Fitting an antibody Fv to CbiG

The binder covers a helix, the loop after it, and neighbouring strands and chain ends on CbiG, a cobalamin biosynthesis protein from Lutibaculum baratangense. This surface mixes hydrophobic side chains with polar and acidic ones.

Target sequence: MTPMPEDRLIVAAGFGMRREVGTSELVALFNSALAQSGLERDAISCFATLTDRTALPAFRAAVIHFGAATRIVTRGEMARVKHRIVTHSPEVERLYGVGSVAEAVALIAAGSDSQILLPRIVSPAATCALAAPPA

Starting Fv: VH: QVQLQESGGGLVNLGGSMTLSCVASGFSIRYLVMSWVRQTPEKTLELVAAISPGGKLTYYPDTLKGRVTISRDNAKKTLYLQMSSLNFEDTALYYCARPVLAPNNEAYWGQGTTVTVSS VL: DIELTQSPPSLPVSLGDQVSISCRSSQSLSYEYAPDLLHWYLQKPGQSPKLVIYKVSNRASGVPDRFSGSGSGTDFTLKISRVAAEDLGLYFCSQSLSLPTTFGSGTKLEIK

Backbone model:
Amino acid sequence: MTPMPEDRLIVAAGFGMRREVGTSELVALFNSALAQSGLERDAISCFATLTDRTALPAFRAAVIHFGAATRIVTRGEMARVKHRIVTHSPEVERLYGVGSVAEAVALIAAGSDSQILLPRIVSPAATCALAAPPA
Amino acid sequence: QVQLQESGGGLVNLGGSMTLSCVASGFSIRYLVMSWVRQTPEKTLELVAAISPGGKLTYYPDTLKGRVTISRDNAKKTLYLQMSSLNFEDTALYYCARPVLAPNNEAYWGQGTTVTVSS
Amino acid sequence: DIELTQSPPSLPVSLGDQVSISCRSSQSLSYEYAPDLLHWYLQKPGQSPKLVIYKVSNRASGVPDRFSGSGSGTDFTLKISRVAAEDLGLYFCSQSLSLPTTFGSGTKLEIK
Repeated sequence: MTPMPEDRLIVAAGFGMRREVGTSELVALFNSALAQSGLERDAISCFATLTDRTALPAFRAAVIHFGAATRIVTRGEMARVKHRIVTHSPEVERLYGVGSVAEAVALIAAGSDSQILLPRIVSPAATCALAAPPA
Repeated sequence: QVQLQESGGGLVNLGGSMTLSCVASGFSIRYLVMSWVRQTPEKTLELVAAISPGGKLTYYPDTLKGRVTISRDNAKKTLYLQMSSLNFEDTALYYCARPVLAPNNEAYWGQGTTVTVSS
Repeated sequence: DIELTQSPPSLPVSLGDQVSISCRSSQSLSYEYAPDLLHWYLQKPGQSPKLVIYKVSNRASGVPDRFSGSGSGTDFTLKISRVAAEDLGLYFCSQSLSLPTTFGSGTKLEIK
């Protein structure tokens, strides 16, 4: 009797962040993303954010805390997924050209045909979304 | 279009064993927590088992641990429930369920498969 | 496990009545940066449960606006402002914050 092979999940977590965000806020926000999606931590293959946010101390500390790989996303890359964004913030659209940074960077990190698994969720200084390849 | 279909129920002897199956059609279960929930003759809903999307975490009520096993095959869009040492209290309508989850915040239950334990 | 206690267990009504069903959780369902993951199902006779309200207060697709939900933490309420015949059946609350998912004891909405 051969056991069924485990199915590895490859899900990207995308983050939008203000520069003042704290580490504990990001940890709590990501844990909320897991609770709301029903995904286990091992399903999340990387944390993604914009180029100019990847050096934030809070982001780097959260990456270390969870042992996550990172994916740096450019503004040009975000433009390619504008049509797949499900949460639209007018302020974010004015600043970044997409309705949600978190959703856009998650979609880019998850691949060209990716889909949203968890639409943007918010905390005071950050946002998070989850995306994955087509099921 | 979107459907969960349970099978494998029926009449089973006291102390016996059986395996229930659930096949999803019209959607993938790959990223979803999946559950077996039973409804007793008194209409009480009881979780029987739940399994994480990757199959790594499984959850059982204390009263069922040791005689119930949930498993999944995401490639076949199929969920399984193995039960052993069946007793009269296991007589119920067994549902396969997709819980309320993003992105659509939808929940689906199958039509259920009846298990009847007899002596 | 998180226990959910519903009251009343039976709720006889006349059509057109306004009714409330209560669900109390043994532990707070509040979670930082998340809505409370408390949901309501209706099971009509001979049917599988169907989602009515998700995440406390959001109506599922096709659910009329006479249904509303409220509450937070440990105390939650489903209200039906004008009960119609199609609203009769068994109501269950359910939480999805913590595995295993658990269900309330049920409330039967029926004609007097």

All structures here are modelled, and each outcome reflects a computed assessment of the interface, with no affinity measured. Numbering runs sequentially along each chain. Binder residues are marked VH or VL, and unmarked residues belong to the target. Each candidate is made from and compared with the reference, the best design so far.

Q: VL Y33, in CDR-L1, lies against E25, A28, L29, S123 and P124, and its backbone hydrogen-bonds to S32. What does VL Y33S do?

A: Predicted binding is far weaker, and the candidate has no reliable docked position. The ring spans the helix and a neighbouring stretch of the target, so it probably serves as an anchor that serine is too small to replace.

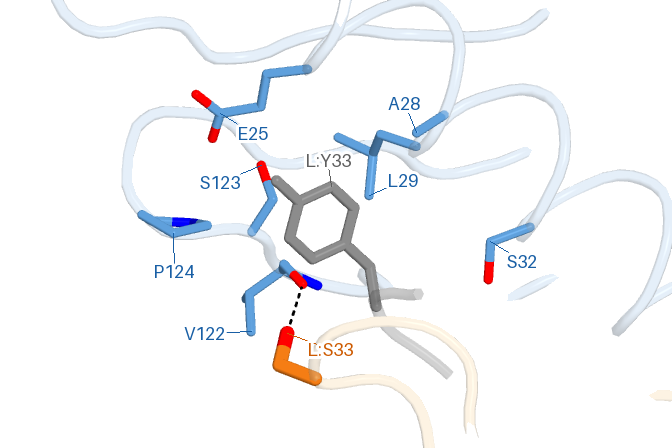
VL Y33S near E25, A28, L29 and P124, with the old side chain gray, the new one orange and target residues blue. Dashes in these pictures mark polar contacts in a single prediction; some don't hold up in repeat predictions, and the text doesn't count them.

Q: VH S28, in CDR-H1, touches A135 at the target's C-terminus. How does VH S28M fare?

A: It weakens predicted binding. Methionine reaches Q115 and P134 as well as A135, and VH Y31 gains contact with P133. However, three polar links disappear: VH R30 to the R8 backbone, VH K56 to D42, and VH N74 to D7. The longer side chain may shift VH, costing more than the added packing returns.

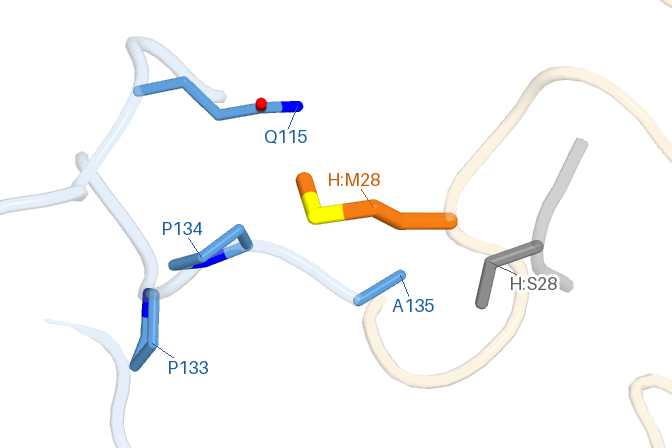
VH S28M beside Q115, P134 and A135.

Q: VH Y31, also in CDR-H1, packs against L9, V11, L117, A132 and A135 and hydrogen-bonds to the P133 backbone. What follows from VH Y31L?

A: Predicted binding is weaker. Leucine keeps only L9 and A132, and the same three polar links are lost. It suits the hydrophobic surroundings, but seems too short to fill them and has no group to bond with P133.

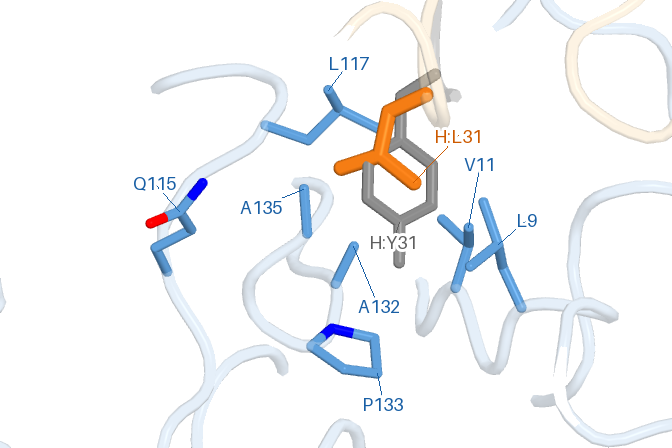
VH Y31L among L9, V11, L117, A132 and P133.

Q: What about VH Y31R, which puts a long, charged side chain in place of that tyrosine?

A: The model predicts much weaker binding and cannot place the Fv with confidence. Arginine has reach and can donate hydrogen bonds, but burying its charge among hydrophobic residues is probably costly.

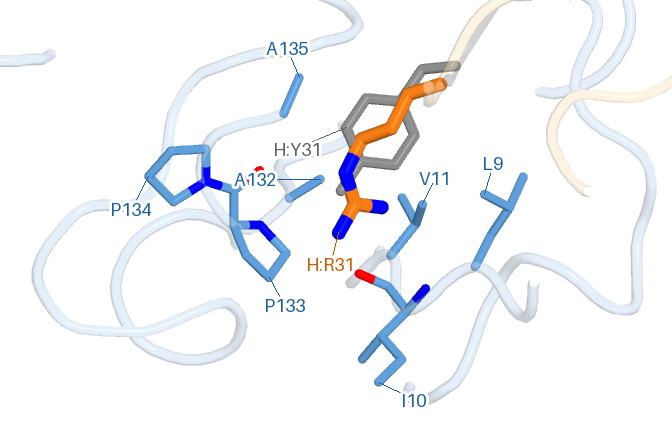
VH Y31R laid onto the reference pose, near L9, V11, A132 and P133.

Q: And VH Y31Q, which swaps the same ring for a neutral amide?

A: This candidate is predicted to bind more weakly. Glutamine preserves the hydrogen bond to P133 but none of the packing, and the VH R30 bond to R8 and VH N74 bond to D7 are lost. Together, the three replacements suggest that this site favors tyrosine's combination of a broad ring and a polar tip.

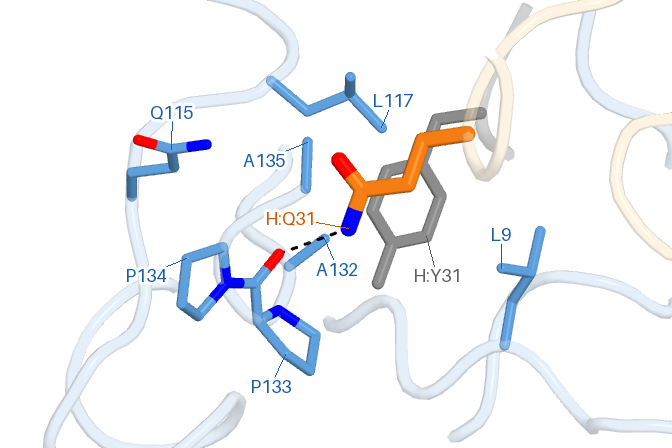
VH Y31Q near L9, L117, A132 and P133.

Q: VL A34, in CDR-L1, only grazes S32 and Q36 on the helix. What is the effect of VL A34V?

A: Predicted binding weakens. Valine rests on S32 but no longer touches Q36. A bulkier, purely hydrophobic group may be a poor partner for these two polar residues.

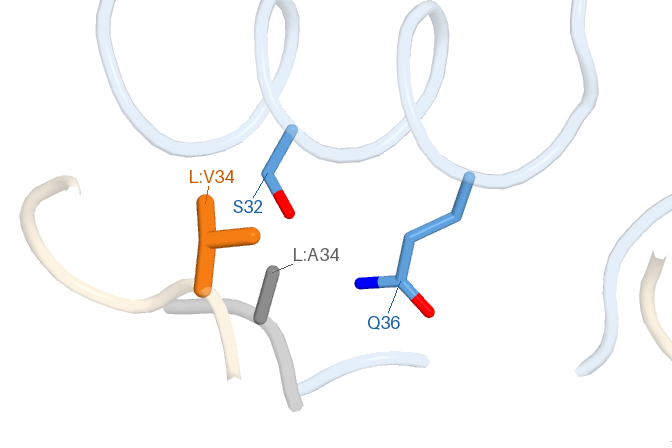
VL A34V beside S32 and Q36.

Q: VH L101, in CDR-H3, makes slight contact with Q36, S37 and G38 at the end of the helix. How does VH L101F compare?

A: Predicted binding is stronger, and this candidate becomes the reference. Phenylalanine settles on S37 and G38, while VH G54 gains a backbone-to-backbone hydrogen bond with D7. Glycine leaves the target's main chain exposed, and a flat ring probably covers it better than branched leucine does.

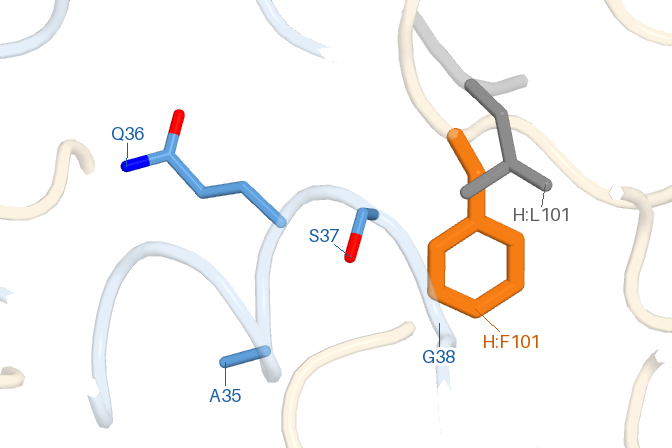
VH L101F by Q36, S37 and G38.

Q: VH P103, further along CDR-H3, rests on L117. What happens with VH P103N?

A: Predicted binding falls sharply. Asparagine makes no lasting contact with the target. Proline likely contributes both a nonpolar surface for L117 and a restraint on the loop's shape, and this replacement removes the two together.

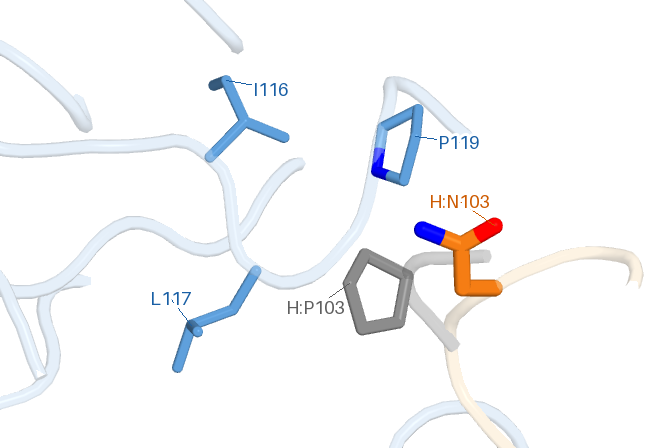
VH P103N near I116, L117 and P119.

Q: VH A102 packs against L118 and shares a backbone hydrogen bond with Q36. Where does VH A102G lead?

A: It leads to weaker predicted binding. Glycine merely brushes Q36, S37 and L117, losing both the L118 contact and the hydrogen bond. The VH G54 bond to D7 also goes. Alanine's methyl group appears to fill a small space and help keep the backbone in position.

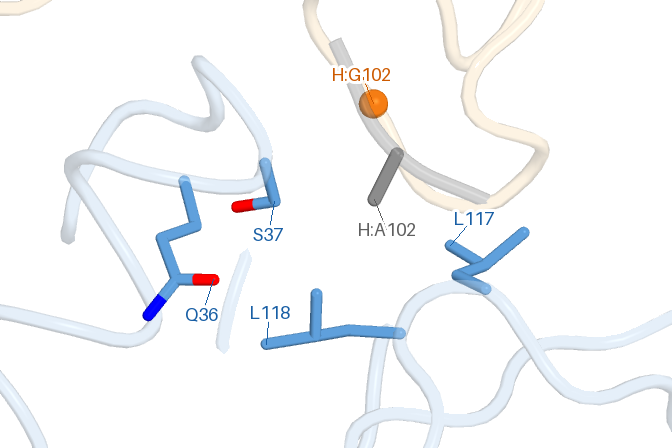
VH A102G among Q36, S37, L117 and L118.

Q: Back at VL A34, with its light touch on S32 and Q36, what does VL A34P bring?

A: Binding is predicted to be much weaker. Proline has no consistent target contact, and neighbouring VL Y33 loses its backbone bond to S32. VH G54 and VH N74 also lose contacts with D7. Proline restricts the backbone and lacks an amide hydrogen, so it may distort CDR-L1 right beside the anchoring tyrosine.

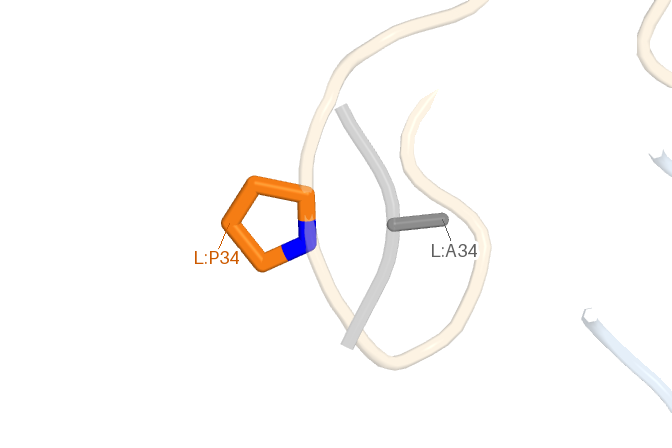
VL A34P with the old binder laid onto the new pose, and no target residue close enough to draw.

Q: VL S98, in CDR-L3, has no regular contact with the target. What comes of VL S98G?

A: The candidate has stronger predicted binding and takes over as the reference, keeping VH L101F. Glycine itself only skims A35. Elsewhere, VH K56 gains packing on E40, VH A102 on S37 and VL Y31 on A35, while VH Y31 loses V11 and VH G54 loses its bond to D7. Removing the side chain may let the loops resettle, but the contacts give no clear explanation.

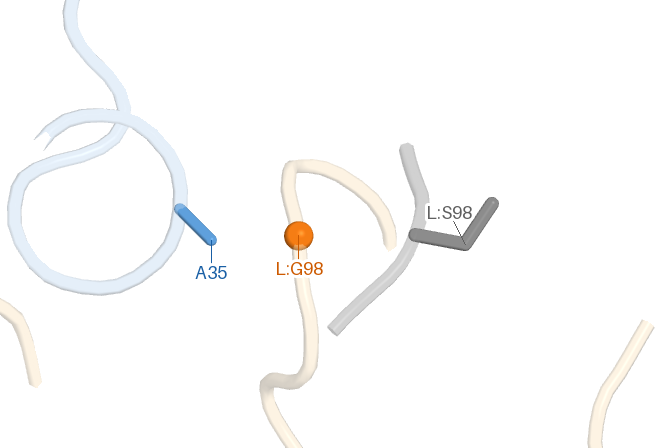
VL S98G near A35.

Q: In this reference, VL A34 packs against Q36. What does VL A34T change?

A: It strengthens predicted binding and is carried forward with the two earlier replacements. Threonine keeps the Q36 contact and adds a hydrogen bond to S32. VL P35 gains packing on Q36, although VL Y33 gives up a backbone bond to that residue. A small side chain with a hydroxyl seems well matched to this polar face of the helix.

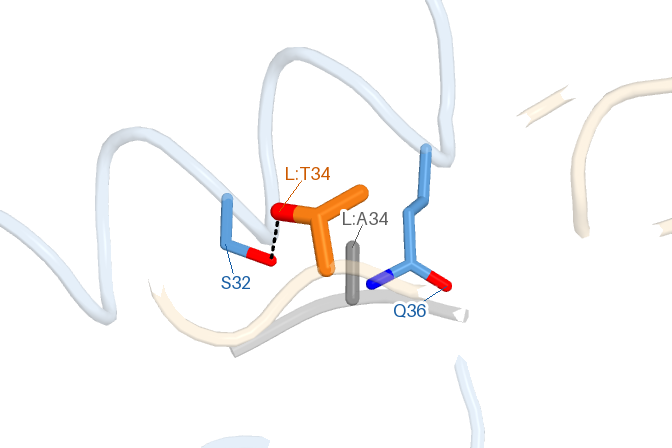
VL A34T beside S32 and Q36.

Q: VH F101 lies on S37 and G38. What is the result of adding a hydroxyl with VH F101Y?

A: Predicted binding is essentially unchanged, so the reference keeps phenylalanine. Tyrosine covers the same two residues and forms no new hydrogen bond to the target. The ring appears to be what counts here.

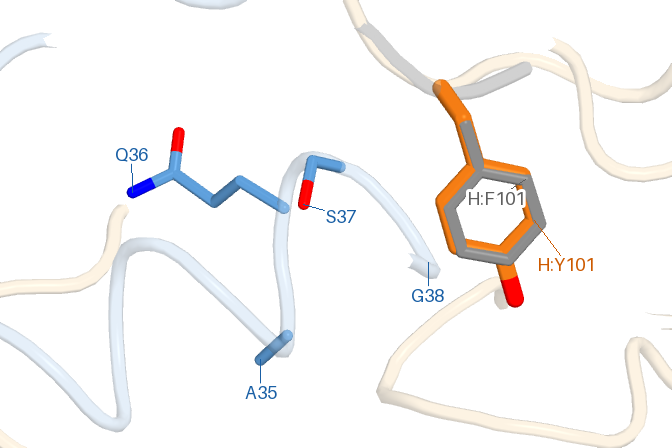
VH F101Y by S37 and G38.

Q: VL T34 hydrogen-bonds to S32 and packs against Q36. How does VL T34V turn out?

A: Predicted binding is weaker. Valine still touches S32 but loses the hydrogen bond and the Q36 contact, and VL Y31 comes away from A35. Since valine is nearly threonine's shape, the comparison points to the hydroxyl as the useful feature, in agreement with VL A34V.

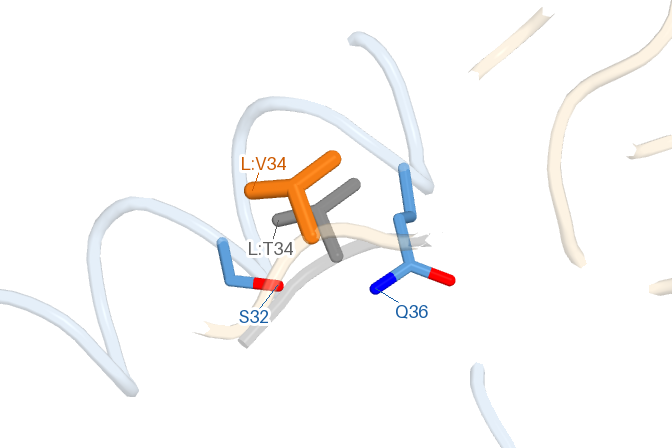
VL T34V beside S32 and Q36.

Q: VH R30, in CDR-H1, forms a salt bridge with D7 and packs against D7 and L9. What does VH R30M do?

A: Predicted binding stays about level, and the reference retains arginine. Methionine touches L9 and A135. The salt bridge is gone, as are the contacts between framework residue VH N74 and D7. Hydrophobic packing may make up the difference, or the links to D7 may contribute little.

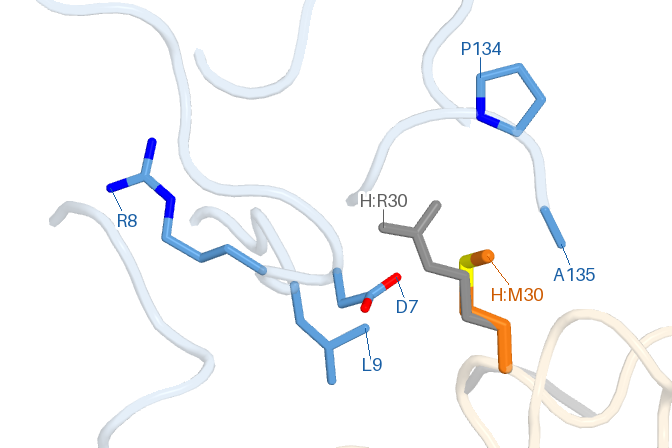
VH R30M near D7, L9 and A135.

Q: VH S52, in CDR-H2, hydrogen-bonds to E40. What is the outcome of VH S52D?

A: Far weaker binding is predicted. Aspartate hardly contacts E40, and VH G54 loses its backbone bond to that residue. VH P53 trades G38 for L9, while VH R30 loses L9. Repulsion between the two negative side chains probably pushes CDR-H2 out of place.

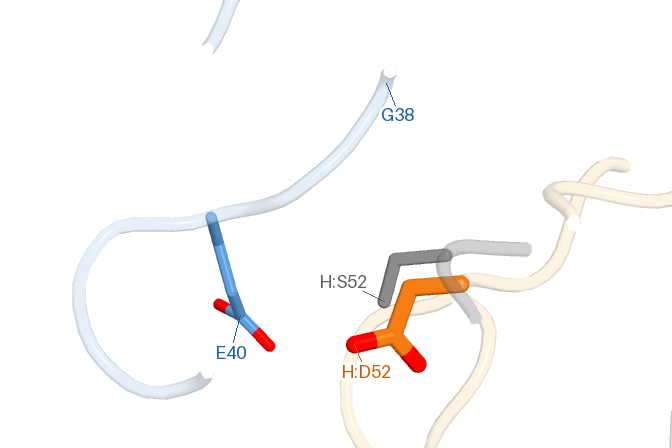
VH S52D near G38 and E40.

The best design overall carries VH L101F, VL S98G and VL A34T. Its modelled interface is confident, and its predicted binding is far stronger than that of the starting Fv.

Final Fv: VH: QVQLQESGGGLVNLGGSMTLSCVASGFSIRYLVMSWVRQTPEKTLELVAAISPGGKLTYYPDTLKGRVTISRDNAKKTLYLQMSSLNFEDTALYYCARPVFAPNNEAYWGQGTTVTVSS VL: DIELTQSPPSLPVSLGDQVSISCRSSQSLSYEYTPDLLHWYLQKPGQSPKLVIYKVSNRASGVPDRFSGSGSGTDFTLKISRVAAEDLGLYFCSQSLGLPTTFGSGTKLEIK

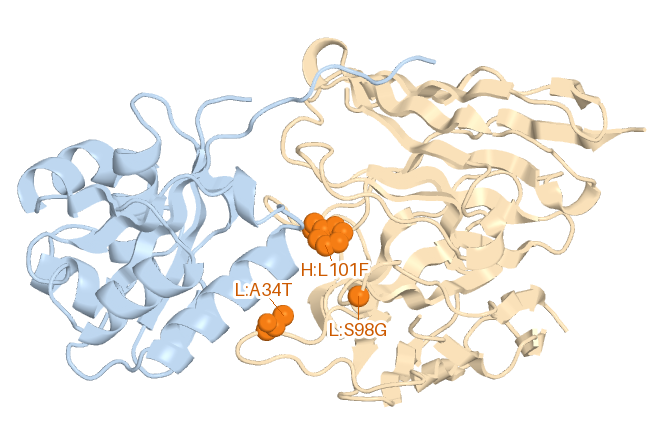
The whole final complex, with the target pale blue, the binder pale orange and the side chains that differ from the start as orange spheres.

Against this target, the predictions favor two tyrosine anchors: VH Y31 in the hydrophobic patch around L9, L117 and A132, and VL Y33 between the helix and P124. In CDR-H3 they favor an aromatic ring at VH 101 over S37 and G38, followed by alanine and proline against L118 and L117. The polar sites suit small hydroxyl side chains, with threonine at VL 34 for S32 and serine at VH 52 for E40. Glycine is preferred to serine at VL 98, and VH 30 accepts arginine or methionine.

The predictions argue against shrinking either tyrosine, burying a charge at VH 31, or placing an acid opposite E40. They also disfavor valine or proline at VL 34, glycine at VH 102, asparagine at VH 103, and methionine at VH 28, where extra contact comes with the loss of polar links elsewhere.